# Fitting a minibinder to the loops of death receptor 5

The surface covered by this binder was made mostly of loops, with exposed leucines and a phenylalanine bordered by charged side chains. It belonged to human tumor necrosis factor receptor superfamily member 10B, also called death receptor 5.

The target sequence: ALITQQDLAPQQRVAPQQKRSSPSEGLCPPGHHISEDGRDCISCKYGQDYSTHWNDLLFCLRCTRCDSGEVELSPCTTTRNTVCQCEEGTFREEDSPEMCRKCRTGCPRGMVKVGDCTPWSDIECVHKESGSRADYKDDDDK

We began with a helical minibinder of 87 residues: NAALRPEIRRLRRKIAELLRRFKDISGEEIRDAYQDFLEEARRDGAFPSPGDSSDSALRSRIRYYRAFYRYLQREQARRRARRAAAQ

A model of the two together, with the target as the first chain:
Amino acid sequence: ALITQQDLAPQQRVAPQQKRSSPSEGLCPPGHHISEDGRDCISCKYGQDYSTHWNDLLFCLRCTRCDSGEVELSPCTTTRNTVCQCEEGTFREEDSPEMCRKCRTGCPRGMVKVGDCTPWSDIECVHKESGSRADYKDDDDK
Amino acid sequence: NAALRPEIRRLRRKIAELLRRFKDISGEEIRDAYQDFLEEARRDGAFPSPGDSSDSALRSRIRYYRAFYRYLQREQARRRARRAAAQ
Repeated sequence: ALITQQDLAPQQRVAPQQKRSSPSEGLCPPGHHISEDGRDCISCKYGQDYSTHWNDLLFCLRCTRCDSGEVELSPCTTTRNTVCQCEEGTFREEDSPEMCRKCRTGCPRGMVKVGDCTPWSDIECVHKESGSRADYKDDDDK
Repeated sequence: NAALRPEIRRLRRKIAELLRRFKDISGEEIRDAYQDFLEEARRDGAFPSPGDSSDSALRSRIRYYRAFYRYLQREQARRRARRAAAQ
């Protein structure tokens, strides 16, 4: 039958000790790293380190801690790093990933807001009317 | 190729041996370097899922492990020199 939570393994029934399994084609699954002799897969420690992909890492990768300008969106698990998000009212663009910046409070003259401030983008502004004189005068002068 | 996996195991063992010799070194710097090396190797396709393995992936892994092993050897030599100078 198909595997369900009830049919799965031992995480519910096993004492809280390191679980060992053999590598598959020399690799360990996410949430594990390889032993020094290459014979075993050793679990990462929840909340301390992780591995996201099949790997032969000698130790798991350290969980990130969010910076003071960020909130923790999701915790580090054995298979995923911490996810940090900019605080409300700030954003971080992909081309400037290290610093959260404040969103603008309004659009330039001649433009209207069509997108809200999000943790990934500033407010989005567009010209009021296609080809309007407001587009050409107000924006170009500034 | 049957020789590629034994070479990976050999390199990994050698890397583990050198890592143990860095007991008096900040583990943070070495862990950061290891993480950076492996992330680049992963982006280069060195660690596919088991069903997707290929000789190219294995050769890439070997290339990256050799480079990291040389990095560790240089770090070991540098730290031995510092200890000798301090004594």

Every structure and effect described here came from a prediction, and real binding may differ. All mutations were in the binder, and each mutant was made from the running best and compared with it.

## The first helix and the target's Glu36

We start with R20Y, for which predicted binding was much weaker. Arg20, in the binder's first helix, had formed a salt bridge with the target's Glu36. Tyrosine has no positive charge to offer that carboxylate, which may explain the loss, although the mutant could not be placed reliably on the target. The starting design remained the running best.

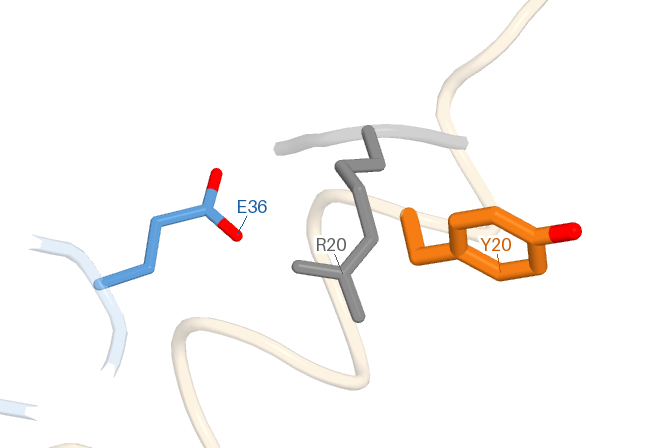
R20Y overlaid on the earlier pose by the target's Glu36, with the old side chain gray, the new one orange and target residues blue. Here and below, any dashes link polar atoms that lie close in one sampled model; the text follows the consensus of the predictions, so the two can differ.

One turn away, A16F was predicted to boost binding greatly. The binder's Ala16 had rested against the target's Glu36 and Leu58; phenylalanine kept both and reached Phe59 too. The binder's Arg12 also gave up a salt bridge with the target's Asp56 and gained a hydrogen bond to the backbone of Glu36. The ring probably covered hydrophobic surface beyond the reach of a methyl group. This mutant became the running best.

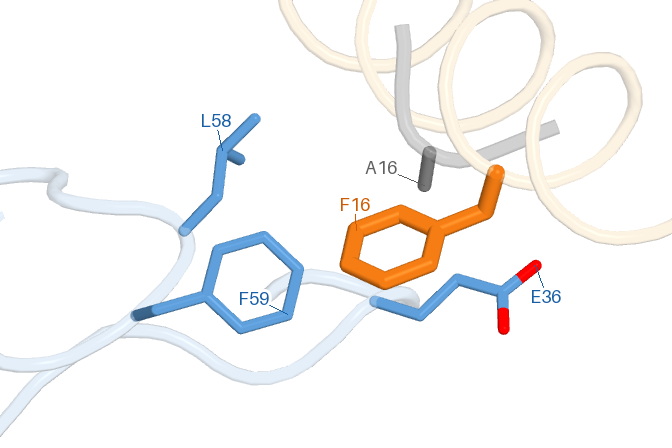
A16F with the target's Glu36, Leu58 and Phe59.

Pairing F47G with R61K left predicted affinity about the same. Glycine in the binder's loop lost the contacts Phe47 had made with the target's Asn55 and Leu57. In helix 3, lysine preserved Arg61's salt bridge to the target's Asp56, but not its hydrogen bonds to the backbone of Glu25 and Gly26. The binder shifted, bringing its first helix against the target's Pro10 and Gln11, so gains may have offset losses. Neither mutation was kept.

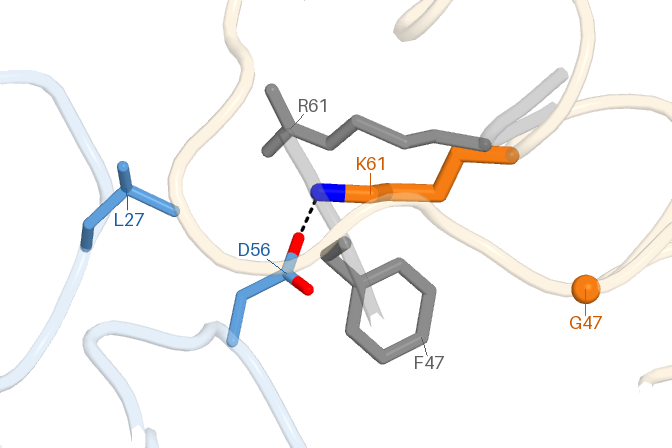
R61K and F47G, with the old binder overlaid on the new pose, near the target's Leu27 and Asp56.

With F16V, predicted affinity fell sharply. Valine still touched the target's Glu36 and Leu58 but no longer Phe59, and the binder's Arg12 returned to its old salt bridge. This looked much like the alanine arrangement, suggesting that the site needed reach as well as hydrophobicity. Phe16 stayed.

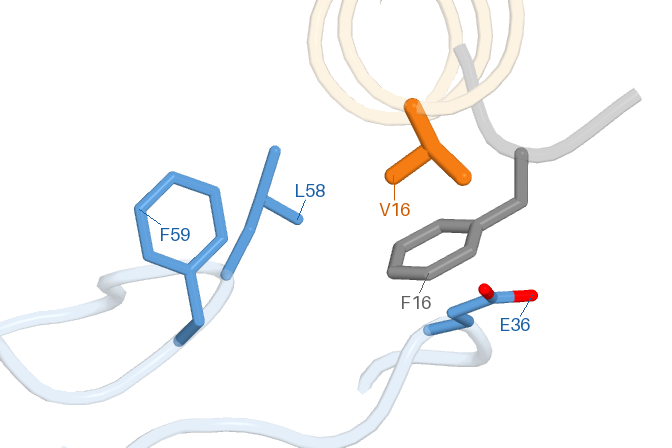
F16V beside the target's Glu36, Leu58 and Phe59.

The combination of I15T and F16L was strongly disfavored by the calculation. The binder's Ile15 and Phe16 had both lain against the target's Leu58. A small polar threonine and a nonaromatic leucine might cover it less well, but the mutant's position was too uncertain to check, and the two effects could not be separated. The running best was unchanged.

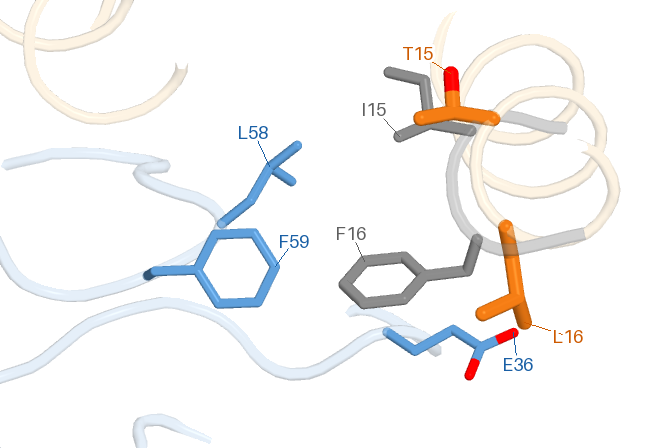
F16L and I15T overlaid on the earlier pose, with the target's Glu36, Leu58 and Phe59.

## The edges of the site

Out in the binder's loop, A46L made little difference to predicted binding. Ala46 had only grazed the target's His53, and after a shift in pose, leucine found no lasting partner. A larger hydrophobic group presumably had nothing to bury itself against, and it was not retained.

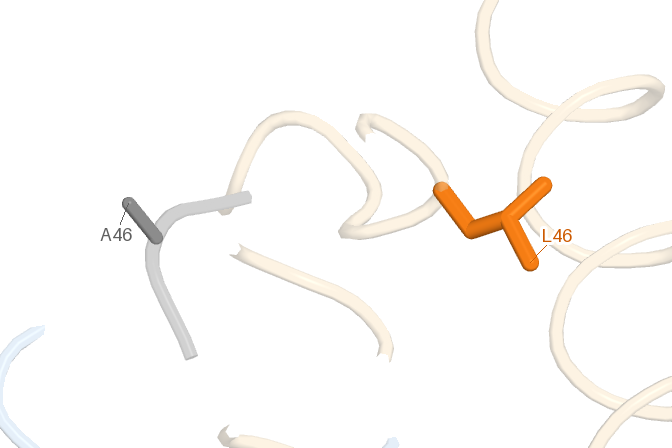
A46L, with the old binder overlaid on the new pose and no target residue near enough to draw.

E28Y, in the second helix, was expected to reduce affinity. Glutamate and tyrosine alike only brushed the target's Arg62, though the binder's Arg12 lost its hydrogen bond to the backbone of Glu36. Removing a negative charge near an arginine could have mattered, but the local contacts did not explain the result. Glu28 stayed.

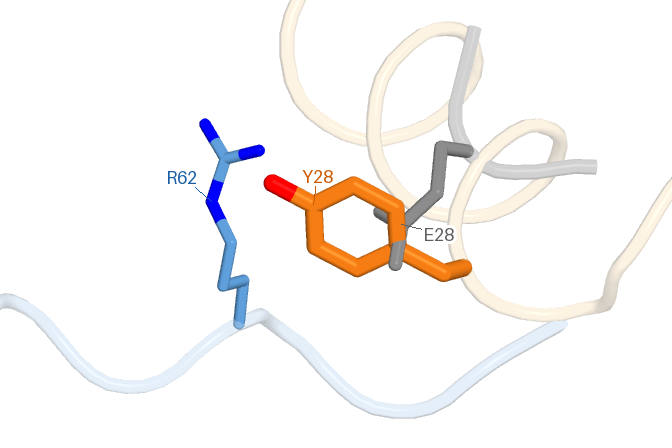
E28Y next to the target's Arg62.

For R12K, predicted binding was far weaker. The binder's Arg12 had lain across the target's Ile34, Glu36 and Leu58, hydrogen bonding to the backbone of Ser35 and Glu36. The lysine mutant yielded no trustworthy arrangement and was dropped. Since the charge was conserved, arginine's length and its flat, hydrogen-bonding guanidinium group were probably what counted.

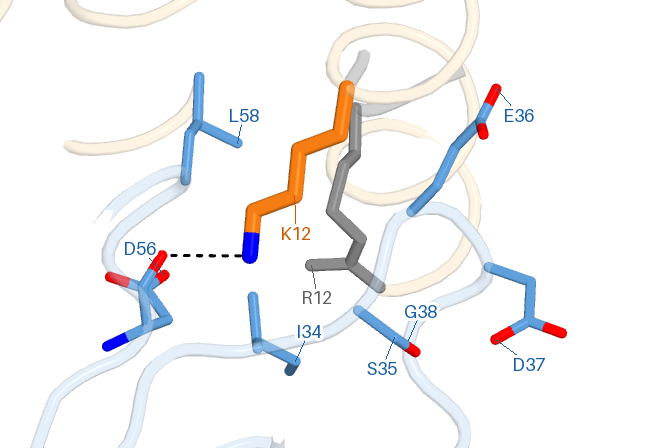
R12K amid the target's Ile34 to Gly38, Asp56 and Leu58.

R12Q together with R31H was predicted to diminish binding severely. The binder's Gln12 hydrogen bonded to the target's Asp56 and touched Leu58, but let go of Ile34, Ser35 and Glu36. In helix 2, His31 kept Arg31's contact with the target's Phe59 while losing a salt bridge to Asp49 and a hydrogen bond to the backbone of Cys60. Either mutation could have contributed, though the result fitted a need for arginine at position 12. Neither was carried forward.

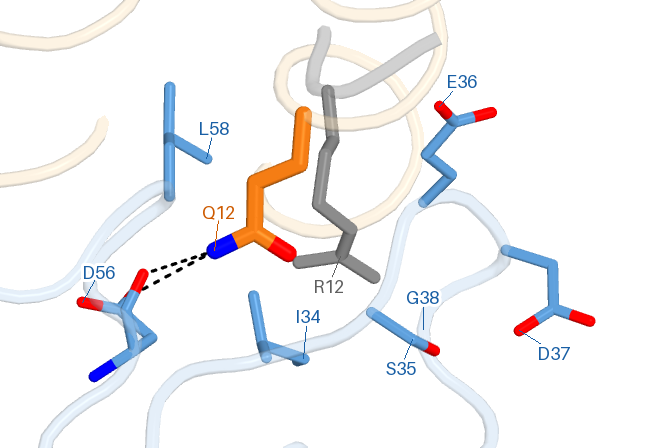
R12Q with the target's Ile34 to Gly38, Asp56 and Leu58.

Next came Q35T with A46E, and predicted affinity rose. The binder's Thr35 did what glutamine had done, touching the target's Leu61 and Arg62 and hydrogen bonding to the latter's backbone. Glu46 made no persistent contact. The binder moved, however, so that its Phe16 met the target's Pro10 and Gln11 and its Leu19 met Pro10, while its Arg31 left Phe59 and Cys60. Those new contacts may have helped, but they had also appeared with F47G and R61K without a net gain, so the cause remained unclear. The pair entered the running best.

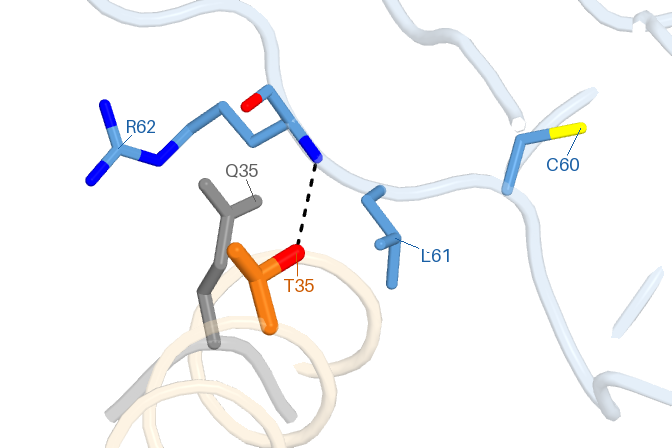
Q35T, with the old binder overlaid on the new pose, beside the target's Cys60, Leu61 and Arg62.

## From the target's Pro10 to its leucines

When R20I was combined with F22Y, predicted affinity dropped steeply. The binder's Arg20 had been touching the target's Pro10 and pairing with Glu36, while its Phe22 made a main-chain hydrogen bond to Arg13. No dependable complex emerged, and the mutant was discarded. Tyrosine could in principle keep a main-chain bond, so the missing charge, as with R20Y, was the likelier cause.

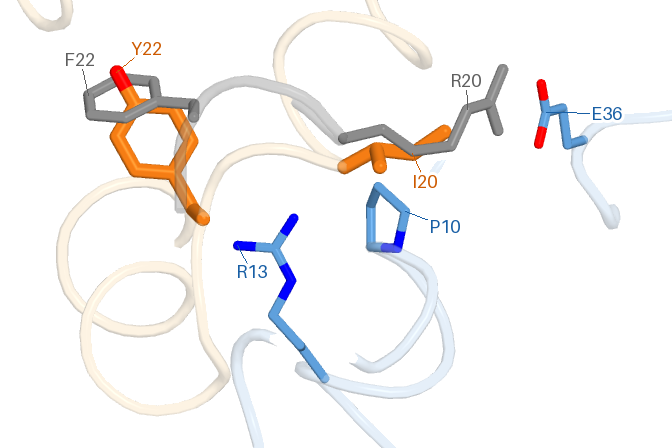
R20I and F22Y overlaid on the earlier pose, with the target's Pro10, Arg13 and Glu36.

The calculation heavily disfavored I15L with L38Q. The binder's Ile15 had sat against the target's Leu58, and its Leu38 had skimmed Leu57 and Leu61. Reshaping the first contact, or putting a polar amide beside leucines, might each be costly, but with the binding geometry unresolved, neither could be singled out. Both were left behind.

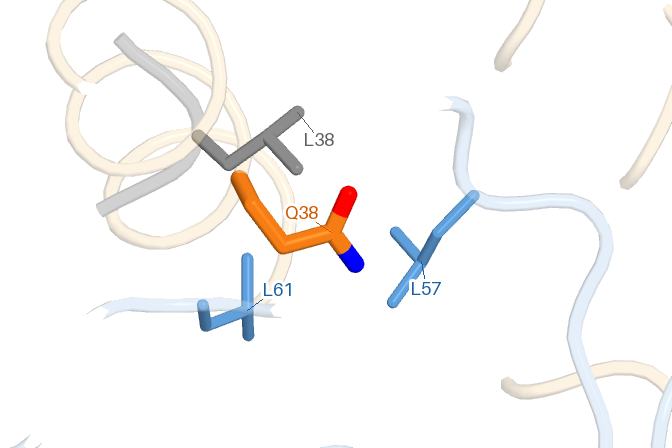
L38Q near the target's Leu57 and Leu61.

P50V was essentially neutral for predicted binding. Proline in this binder loop had touched the target's Asn55, and valine added His53. The extra contact at this polar rim apparently offered little, and Pro50 stayed.

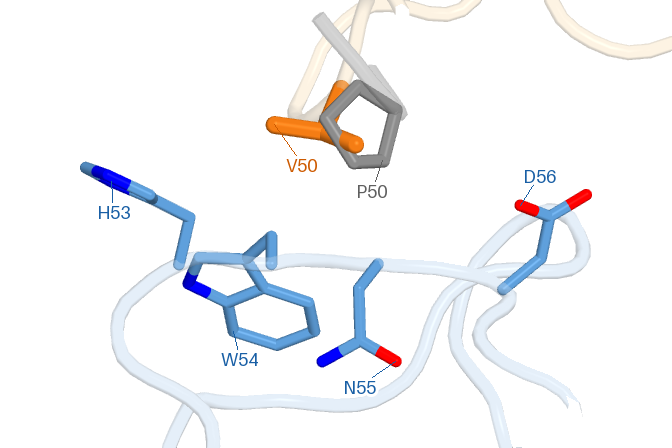
P50V alongside the target's His53, Trp54, Asn55 and Asp56.

## The second helix and its surroundings

R31Q with L38I was expected to enhance affinity. The binder's Gln31 replaced arginine's salt bridge to the target's Asp49 with a hydrogen bond, added another to the backbone of Cys60, and stayed against Val14 and Arg62. A neutral amide may have sat more comfortably beside that target arginine. Meanwhile, the binder's Ile38 settled against the target's Leu57 and Leu61, which leucine had hardly reached. Either mutation could have supplied the gain, and both joined the running best.

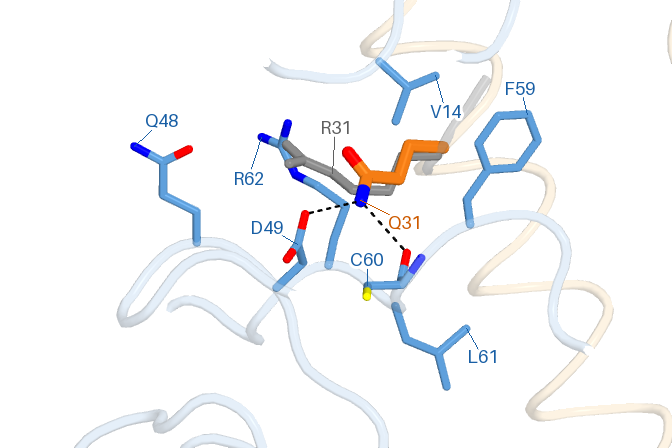
R31Q among the target's Val14, Gln48, Asp49 and Phe59 to Arg62.

With Y34E, predicted binding was weaker. The binder's Tyr34 had spanned the target's Leu57, Leu58, Phe59 and Leu61, hydrogen bonding to the backbone of Leu58. Glutamate added a hydrogen bond to the backbone of Phe59 but lost Leu61, and the first helix lost contacts with the target's Pro10 and Gln11. The extra bond probably could not repay swapping a ring for a charge on so hydrophobic a patch. Tyr34 stayed.

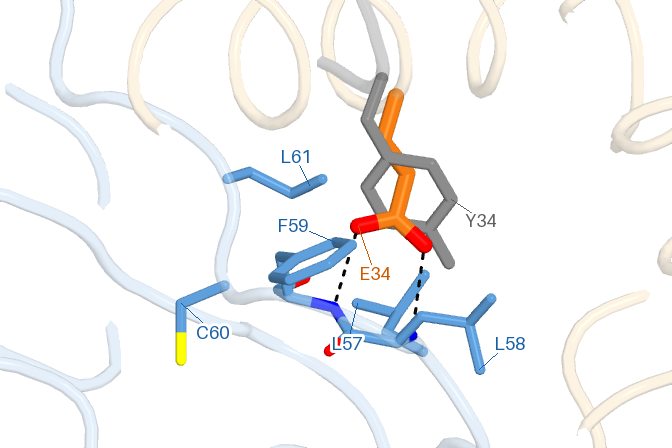
Y34E against the target's Leu57 to Leu61.

E7R with F16V lowered predicted affinity. Position 7 of the binder had no stable hold on the target with either side chain. Val16 kept only the target's Glu36, giving up Pro10, Gln11, Leu58 and Phe59. Given the result for F16V alone, the missing ring was the probable cause. The running best stood.

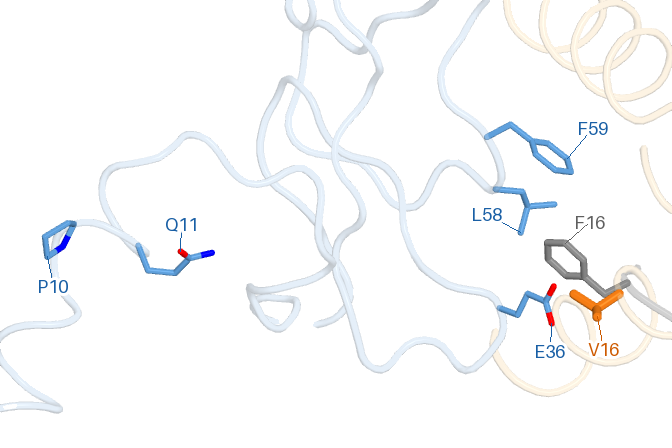
F16V with the target's Pro10, Gln11, Glu36, Leu58 and Phe59.

## The interface as a whole

The best design overall carried A16F, R31Q, Q35T, L38I and A46E. Its predicted binding was much stronger than that of the starting design, and its interface was modelled with confidence.

The final sequence: NAALRPEIRRLRRKIFELLRRFKDISGEEIQDAYTDFIEEARRDGEFPSPGDSSDSALRSRIRYYRAFYRYLQREQARRRARRAAAQ

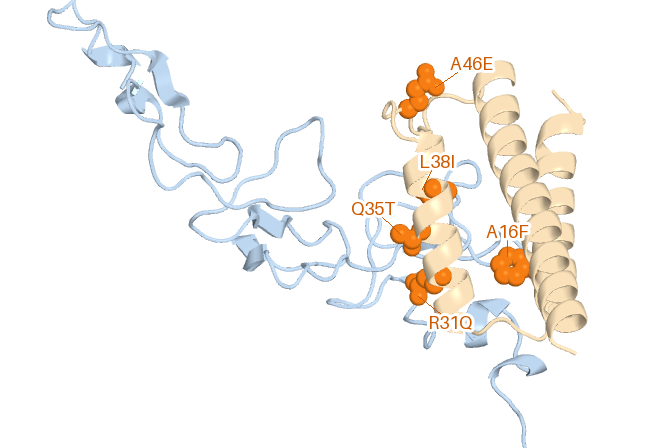
The final complex, with the target pale blue, the binder pale orange and side chains that differ from the start as orange spheres.

So what did this target want? The predictions favored covering its Leu57, Leu58, Phe59 and Leu61 with hydrophobic binder side chains: above all phenylalanine at 16, along with tyrosine at 34. Isoleucine at 15 and 38 also featured, though those positions were only tested in pairs.

Around that patch, they favored binder arginines at 12, for the target's backbone near Glu36, and at 20, for that residue's carboxylate. Toward the target's Arg62, the preferred design had glutamate at 28 and neutral hydrogen-bonding side chains at 31 and 35, both introduced alongside other mutations.

The calculations argued against shrinking the binder's Phe16, putting a negative charge at 34, or replacing Arg12 or Arg20; even lysine was a poor substitute at 12. New hydrophobic side chains at loop positions 46 and 50 brought no predicted benefit.